# Changing an antibody against a DUF2513 protein, one residue at a time

An arginine on a helix of the target lay between opposite charges in the starting model: an aspartate from the antibody's heavy chain and another arginine from its light chain. The target was a DUF2513 domain-containing protein from Gammaproteobacteria, and the binder was an antibody Fv.

Target sequence: MKRDWGLIRDLLEHLESLGFGQHWEARELPGHCREAVAYHLQLLNQAQLLCGSVQHSWTGQEQWVVHHLTLAGHDLLDRLRQESAAAAVPVRKSA

Starting design: VH: EVQLVQSGAEVKKPGSSVKVSCKASGYTFIDYEISWVRQAPGQGLEWMGEIDIEDGTTYYAQKFQGRVTITADESTSTAYMELSSLRSEDTAVYYCARPTVSDRMFAYWGQGTLVTVSS VL: NFMLTQPHSVSESPGKTVTISCTRSSGSIGSAYVQWYQQRPGSAPTTVIYRNSERPSGVPDRFSGSIDSSSNSASLTISGLKTEDEADYYCQSYDSSLSSVVFGGGTKLTVL

Folding the sequences together gives this model.
């Protein structure tokens, strides 16, 4: 399974949106199956971009539970946002 | 600054091939994909395919499978699109374009290369 | 691949608001982001909306984008129309099952 930078950004944004003391029991996201989400959470955790762990749910399934982004996770999200915001302007100015 | 500079206009006979180049500058070439999009006169945009520069994997639209070959040369930061068995219907402007990393929006486009196929 | 269907043309007067639709034929519109491009004659396309509703730097805030799951469509809305907005507009999405890009057929906007 290859890295999906769109999914990485979606995960980082979702985790940023969590309030103080909240956590996320990972599931699918729009356009991304549960397996793809789990794989990318593992990559982000291995890169120390989030704080979370794999836990057994009360249904007996293993799943990611994520608490927050690390500072490095926030920095990556900021860089991804800056790339898209800096994309070329459609109207040329004479100066 | 990101720039994509394409090779010049071409006039081709039916049955021949054309190879259009796209020289990239202002960024790390292997970090991004390059897509090829064409537009026939008075018509819409048509995606032809793309290459992942890092691992060399190519993806082609079904319509062009078997006729299009997309390659890249890392040493010159140049992508290529070759279209074979040309027909008059292949007369179009051919663009290279580079998506952003996370959004897959085509933020940067080459200037376009007019390929005219006439007998 | 799924198809993205746009109206062939739309027109409206300066200062008014126009909405251009982009309807997905199969699968959910929400399963991939929708981008919108403006193209003037003789020029390469330029991005006006990405990630359904975001604007690149320098694109005026009178351009807005949205998606609607009930109609399975995306929309580009241009308010306060100016004559310089006269152009062709394309929506674009991605088919992950085929690793392929899908463009809409394009819409010619005339500002009268």
């Amino acid at each position: 399974m290859k890295r999906d930078w769109g999914l990485i950004r979606d995960l980082l944004e979702h985790l940023e949106s969590l309030g103080f003391g909240q956590h996320w029991e990972a599931r699918e996201l729009p356009g991304h199956c549960r397996e793809a989400v789990a794989y990318h959470l593992q990559l982000l955790n291995q890169a120390q971009l989030l704080c979370g762990s794999v836990q057994h749910s009360w249904t007996g399934q293993e799943q990611w539970v994520v608490h927050h982004l690390t500072l490095a996770g926030h920095d990556l999200l900021d860089r991804l946002r800056q790339e898209s915001a800096a994309a070329a302007v459609p109207v040329r100015k004479s100066a | 600054e990101v720039q994509l500079v394409q090779s010049g206009a071409e006039v081709k006979k039916p049955g021949s091939s054309v190879k259009v180049s796209c020289k990239a500058s202002g960024y790390t070439f292997i970090d991004y994909e390059i897509s090829w999009v064409r537009q026939a006169p008075g018509q819409g945009l048509e995606w032809m395919g793309e290459i992942d520069i890092e691992d060399g994997t190519t993806y082609y639209a079904q319509k062009f499978q078997g006729r299009v070959t997309i390659t890249a040369d890392e040493s010159t930061s140049t992508a290529y699109m070759e279209l074979s068995s040309l027909r008059s219907e292949d007369t179009a402007v051919y663009y290279c374009a580079r998506p952003t990393v996370s959004d897959r929006m085509f933020a940067y486009w080459g200037q376009g290369t007019l390929v005219t196929v006439s007998s | 691949n799924f198809m993205l269907t746009q109206p062939h043309s739309v027109s409206e007067s300066p200062g008014k608001t126009v909405t251009i639709s982009c309807t997905r034929s199969s699968g959910s519109i929400g399963s991939a982001y929708v981008q919108w491009y403006q193209q003037r004659p003789g020029s390469a396309p330029t991005t006006v909306i990405y990630r359904n509703s975001e604007r690149p730097s320098g694109v005026p805030d009178r351009f807005s984008g949205s998606i609607d799951s009930s109609s399975n469509s995306a929309s580009l809305t241009i308010s306060g129309l100016k004559t310089e907005d006269e152009a062709d507009y394309y929506c674009q999405s991605y088919d992950s099952s085929l690793s392929s890009v899908v463009f809409g057929g394009g819409t010619k906007l005339t500002v009268l």

All structures and effects on binding described here came from computation, not experiment. Residues are numbered sequentially along each chain, without an antibody numbering scheme. Each step made a change to the parent, the best design up to that point.

## Step 1: heavy-chain D103T

Heavy-chain D103T was predicted to impair binding. In CDR-H3, the aspartate had formed a salt bridge with target R9, that helical arginine, and a hydrogen bond with target S84. Threonine has no charge to pair with arginine, and the variant could not be placed reliably. The parent stayed.

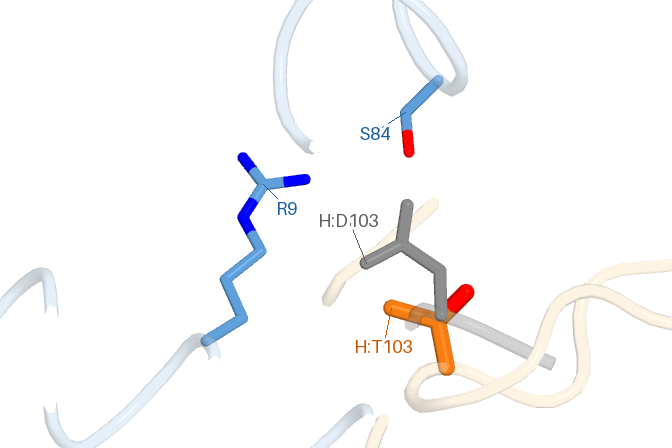
Heavy-chain D103T laid onto the parent's structure, with the old side chain gray, the new one orange, and target R9 and S84 blue. Here and below, any dashes link polar atoms that lie close in one sampled model; only those that persist from model to model count as bonds in the text.

## Step 2: heavy-chain M105R

The calculation strongly disfavored heavy-chain M105R, which was dropped. This CDR-H3 methionine had rested against target S84 and A87, small residues that offer no countercharge to arginine. No dependable complex emerged to test that explanation.

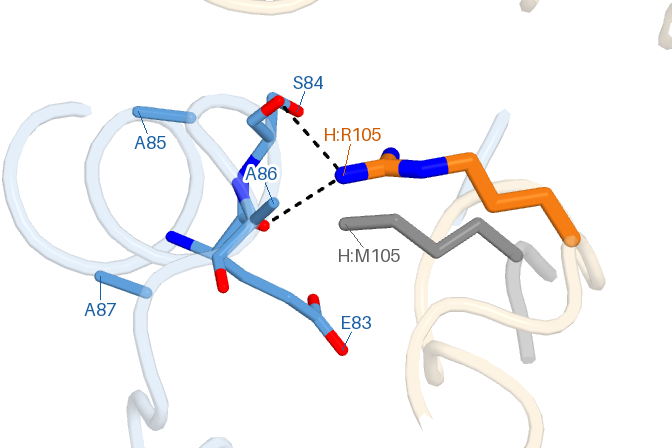
Heavy-chain M105R beside target E83 through A87.

## Step 3: heavy-chain M105T

Heavy-chain M105T was predicted to bind far worse, so methionine remained. The binding geometry was uncertain, but short, branched threonine may have been unable to reach target S84 and A87 as methionine had.

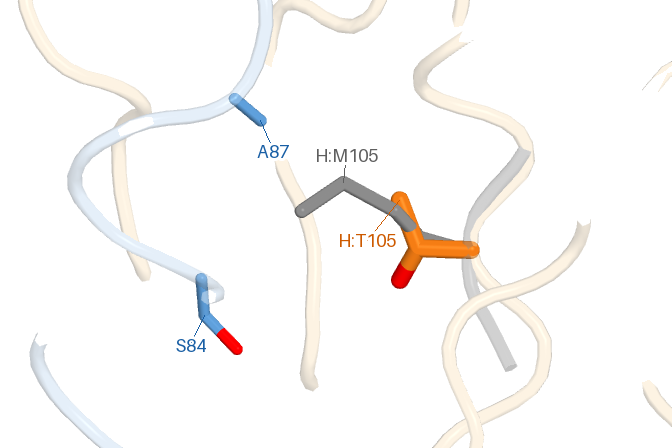
Heavy-chain M105T overlaid on the parent, with target S84 and A87.

## Step 4: heavy-chain D103N

By the model, heavy-chain D103N was much less likely to bind, and it was discarded. Asparagine resembles aspartate in size and can still form hydrogen bonds, which suggested that the charge facing target R9 mattered. The variant's own contacts could not be established.

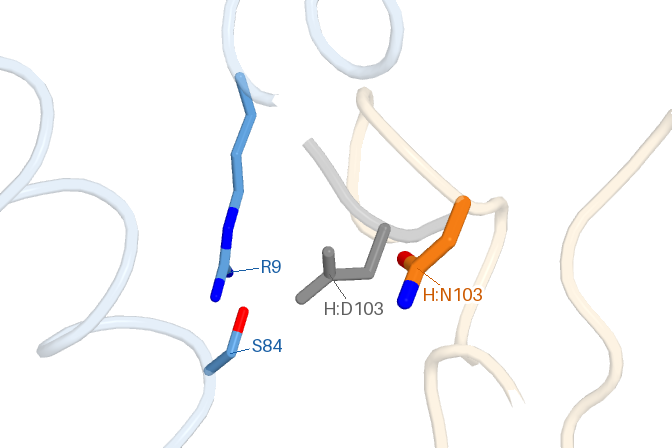
Heavy-chain D103N overlaid on the parent, with target R9 and S84.

## Step 5: heavy-chain S102Y

Heavy-chain S102Y was predicted to impair binding severely and was not kept. The CDR-H3 serine had nestled against target W5 and R9. An aromatic ring may have been too bulky there, although no trustworthy arrangement was found to show a clash.

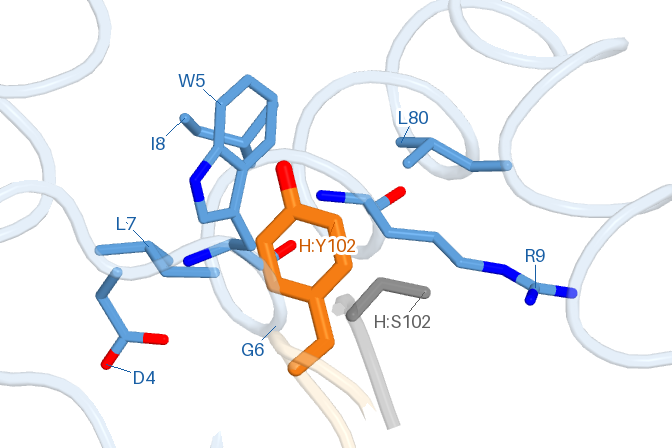
Heavy-chain S102Y overlaid on the parent, among target residues including W5, R9 and L80.

## Step 6: heavy-chain D103E

The modelled interface improved with heavy-chain D103E, and this variant became the parent. Glutamate kept the salt bridge to target R9 and the hydrogen bond to target S84, while heavy-chain S102 gained hydrogen bonds to both. In exchange, heavy-chain Y32 and V101 lost hydrogen bonds to target E83, and light-chain T46 lost its contact with target P90. The extra methylene may have let the loop settle differently while preserving the charge pair.

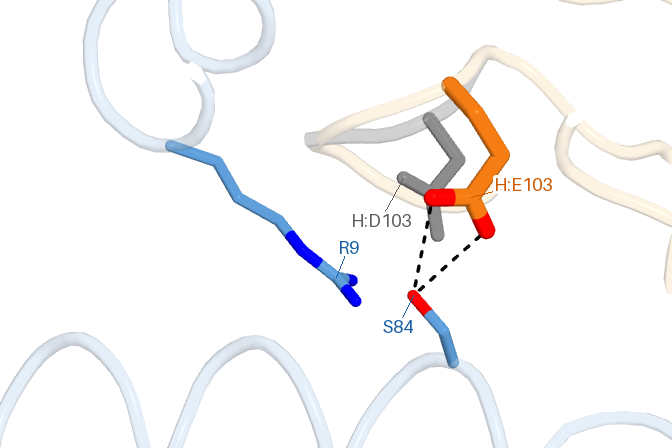
Heavy-chain D103E with target R9 and S84.

## Step 7: light-chain R51T

Light-chain R51T was heavily disfavored by the calculation, leaving the parent in place. This CDR-L2 arginine had lain against target R9 despite their like charges, and formed salt bridges with target D10 and E13. Threonine cannot make those bridges, which may explain why no convincing complex appeared.

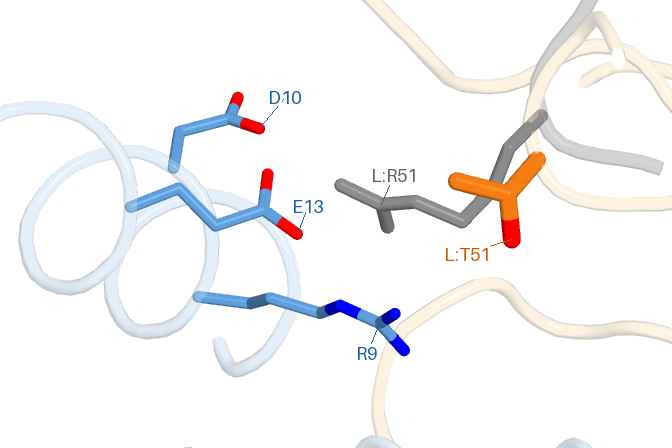
Light-chain R51T with target R9, D10 and E13.

## Step 8: heavy-chain V101L

Heavy-chain V101L was predicted to bind better and was carried forward. Like valine, leucine at this CDR-H3 position leaned on target W5, and the backbone hydrogen bond to target E83 returned. A longer aliphatic side chain may have fitted the tryptophan ring more comfortably.

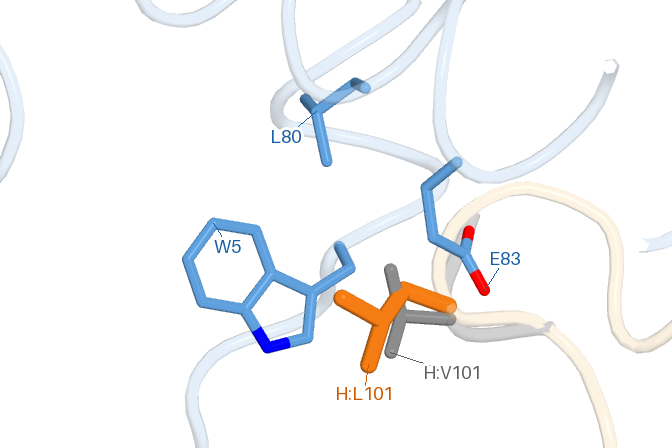
Heavy-chain V101L with target W5, L80 and E83.

## Step 9: light-chain R51Q

With light-chain R51Q, the modelled interface deteriorated sharply, and arginine was retained. In this parent it had contacted target R9 and bridged to target E13, whereas glutamine only grazed target R9 and S84. Light-chain Y33 also lost its hold on target D10, and heavy-chain S102 its hydrogen bond to target S84. Any relief of charge repulsion apparently failed to cover these losses.

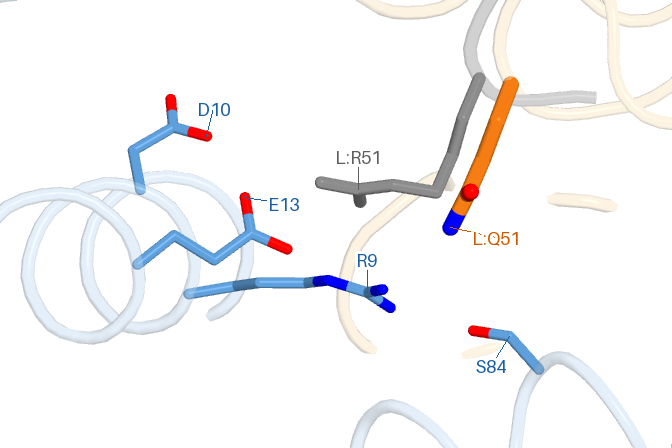
Light-chain R51Q with target R9, D10, E13 and S84.

## Step 10: light-chain A32G

The calculation favored light-chain A32G, which joined the parent. Neither alanine nor glycine at this CDR-L1 position touched the target consistently, so the contacts did not explain the gain. Glycine allows more backbone conformations, but a benefit from that freedom is only a guess.

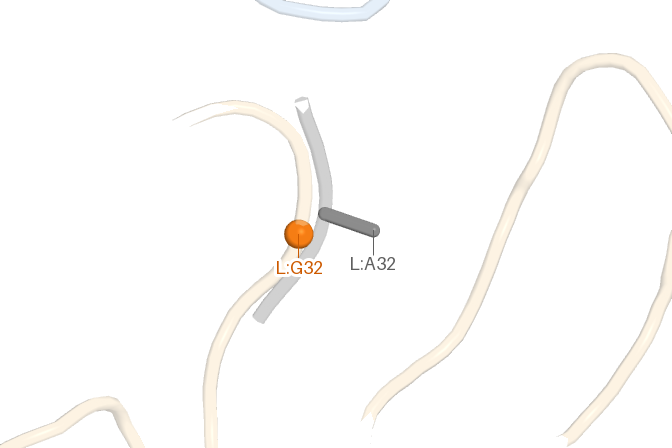
Light-chain A32G, with no target residue near enough to draw.

## Step 11: light-chain R51Y

Light-chain R51Y made binding far less likely, by the model, and was set aside. The variant had no well-defined placement. Tyrosine could in principle stack against target R9, but it could not replace the salt bridge to target E13.

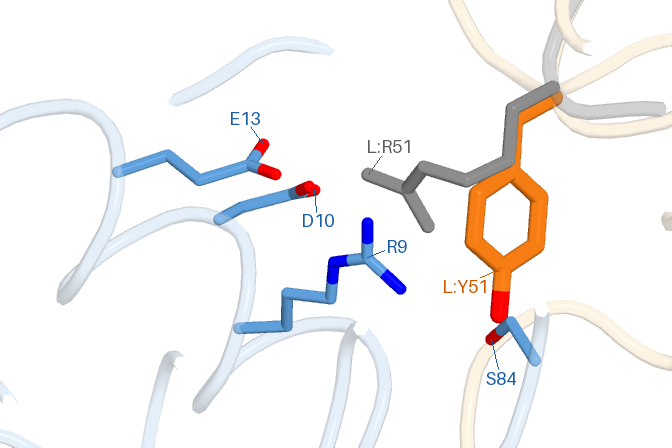
Light-chain R51Y overlaid on the parent, with target R9, D10, E13 and S84.

## Step 12: heavy-chain M105N

Heavy-chain M105N was predicted to bind worse, so the parent stood. Methionine by now lay against target S84 and A88, while asparagine made no lasting contact. Heavy-chain Y108 gained a hydrogen bond to the backbone of target A86, apparently too little to offset losing a long nonpolar side chain.

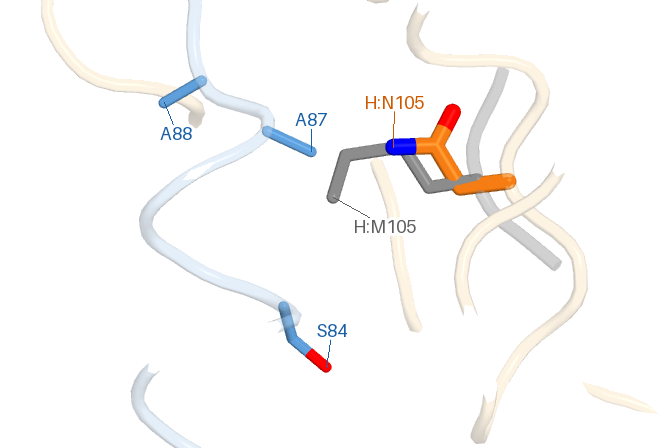
Heavy-chain M105N with target S84, A87 and A88.

## Step 13: heavy-chain T100L

The modelled interface deteriorated greatly with heavy-chain T100L, which was rejected. The CDR-H3 threonine had touched target E83, and leucine reached target S84 and A87 as well. Among other shifts, heavy-chain S102 traded its hydrogen bonds to target R9 and S84 for packing against target W5 and L80, and heavy-chain L101 lost its packing against target E83. The added bulk probably disturbed the loop, at a cost the new contacts did not repay.

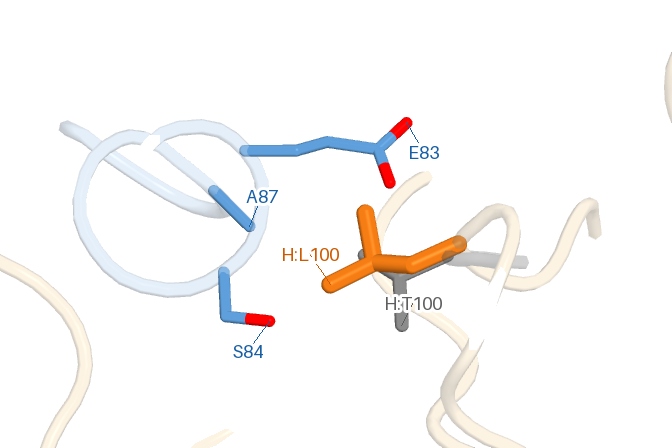
Heavy-chain T100L with target E83, S84 and A87.

## Step 14: heavy-chain A107F

Heavy-chain A107F was predicted to bind much worse, and alanine stayed. Its methyl group in CDR-H3 had met target A87, probably leaving little room for a phenyl ring. The variant's structure was too uncertain to confirm this.

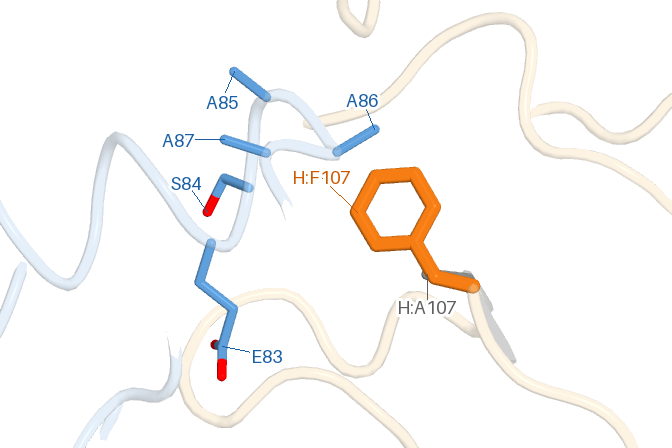
Heavy-chain A107F beside target E83 through A87.

## Step 15: light-chain R51E

Light-chain R51E was strongly disfavored by the calculation and was not adopted. Glutamate might have attracted target R9, but it also put a negative charge near target D10 and E13, in place of the bridge to the latter. No reliable binding mode was found.

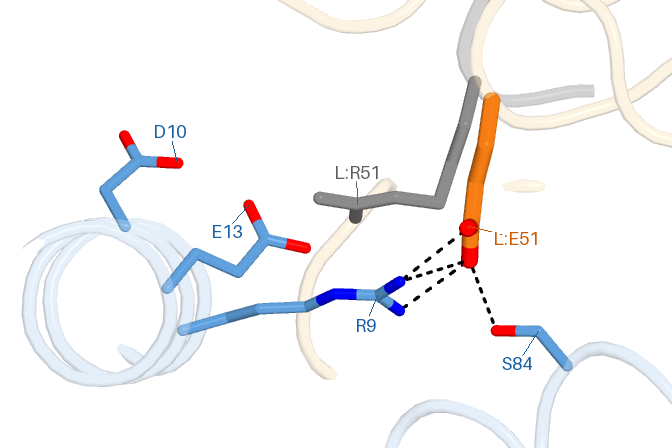
Light-chain R51E with target R9, D10, E13 and S84.

## Step 16: heavy-chain L101V

The reversion heavy-chain L101V was predicted to impair binding, so leucine remained. Valine still touched target W5 and kept the backbone hydrogen bond to target E83, but no longer packed against that glutamate. The salt bridge from heavy-chain R98 to target E83 disappeared, as did the packing of light-chain Y33 against target D10, while heavy-chain T57 and M105 gained contacts. Leucine's advantage therefore seemed to involve more than the backbone bond.

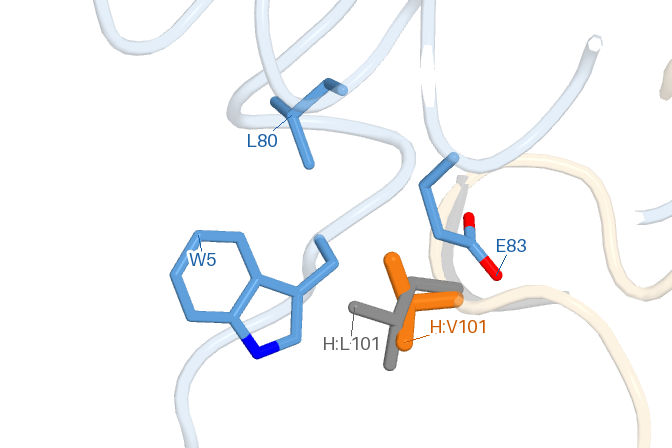
Heavy-chain L101V with target W5, L80 and E83.

## Step 17: heavy-chain L101Y

By the model, heavy-chain L101Y was far less likely to bind, and the parent was kept. Tyrosine preserved leucine's contacts and added target L80, and heavy-chain M105 and Y108 also gained contacts. Yet heavy-chain R98 again lost its salt bridge to target E83. That loss may have contributed, though it did not explain why the penalty was so large.

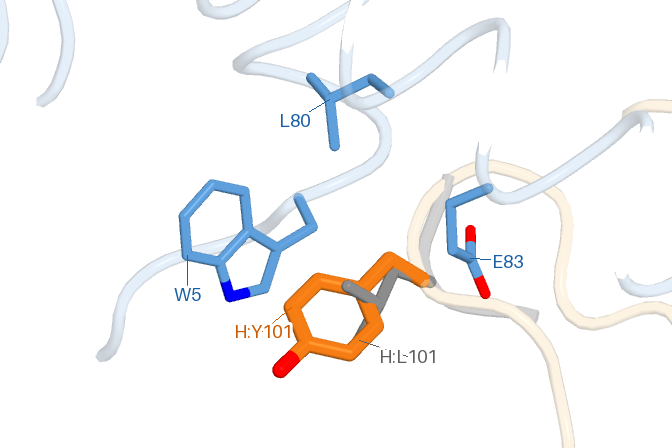
Heavy-chain L101Y with target W5, L80 and E83.

## Heavy-chain V101L+D103E with light-chain A32G

The best design combined heavy-chain V101L+D103E with light-chain A32G. It was predicted to bind far better than the starting antibody, and its interface was modelled with confidence.

Final design: VH: EVQLVQSGAEVKKPGSSVKVSCKASGYTFIDYEISWVRQAPGQGLEWMGEIDIEDGTTYYAQKFQGRVTITADESTSTAYMELSSLRSEDTAVYYCARPTLSERMFAYWGQGTLVTVSS VL: NFMLTQPHSVSESPGKTVTISCTRSSGSIGSGYVQWYQQRPGSAPTTVIYRNSERPSGVPDRFSGSIDSSSNSASLTISGLKTEDEADYYCQSYDSSLSSVVFGGGTKLTVL

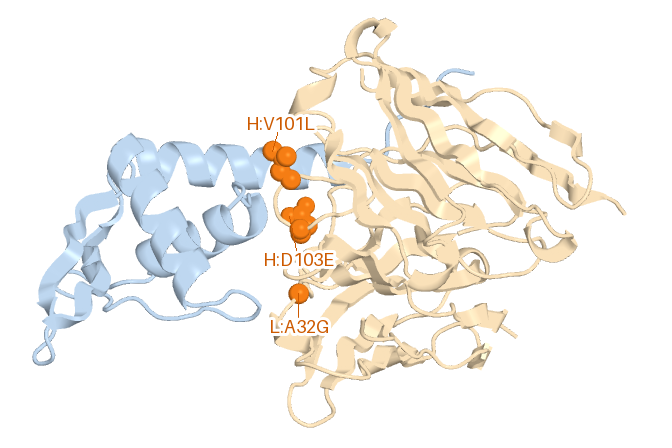
The final complex, with the target pale blue, the antibody pale orange, and heavy-chain V101L+D103E and light-chain A32G as orange spheres.

## What the predictions favored

CDR-H3 carried much of the interface. The predictions favored an acid at heavy-chain 103 facing target R9, with glutamate ahead of aspartate, and leucine at heavy-chain 101 against target W5 and E83. They preferred long, nonpolar methionine at heavy-chain 105 and the small side chains of heavy-chain T100, S102 and A107. Light-chain R51, paired with target E13, beat every replacement tried, and light-chain G32 helped without steady contact.

The final model also paired heavy-chain D52 and D55 with target K2, heavy-chain E54 with target R3, and heavy-chain R98 with target E83, although these positions were never varied.

The calculation disfavored removing the charge at heavy-chain 103 or light-chain 51, reversing the latter, placing polar or charged residues at heavy-chain 105, and crowding CDR-H3 with leucine at heavy-chain 100 or aromatic rings at heavy-chain 101, 102 or 107.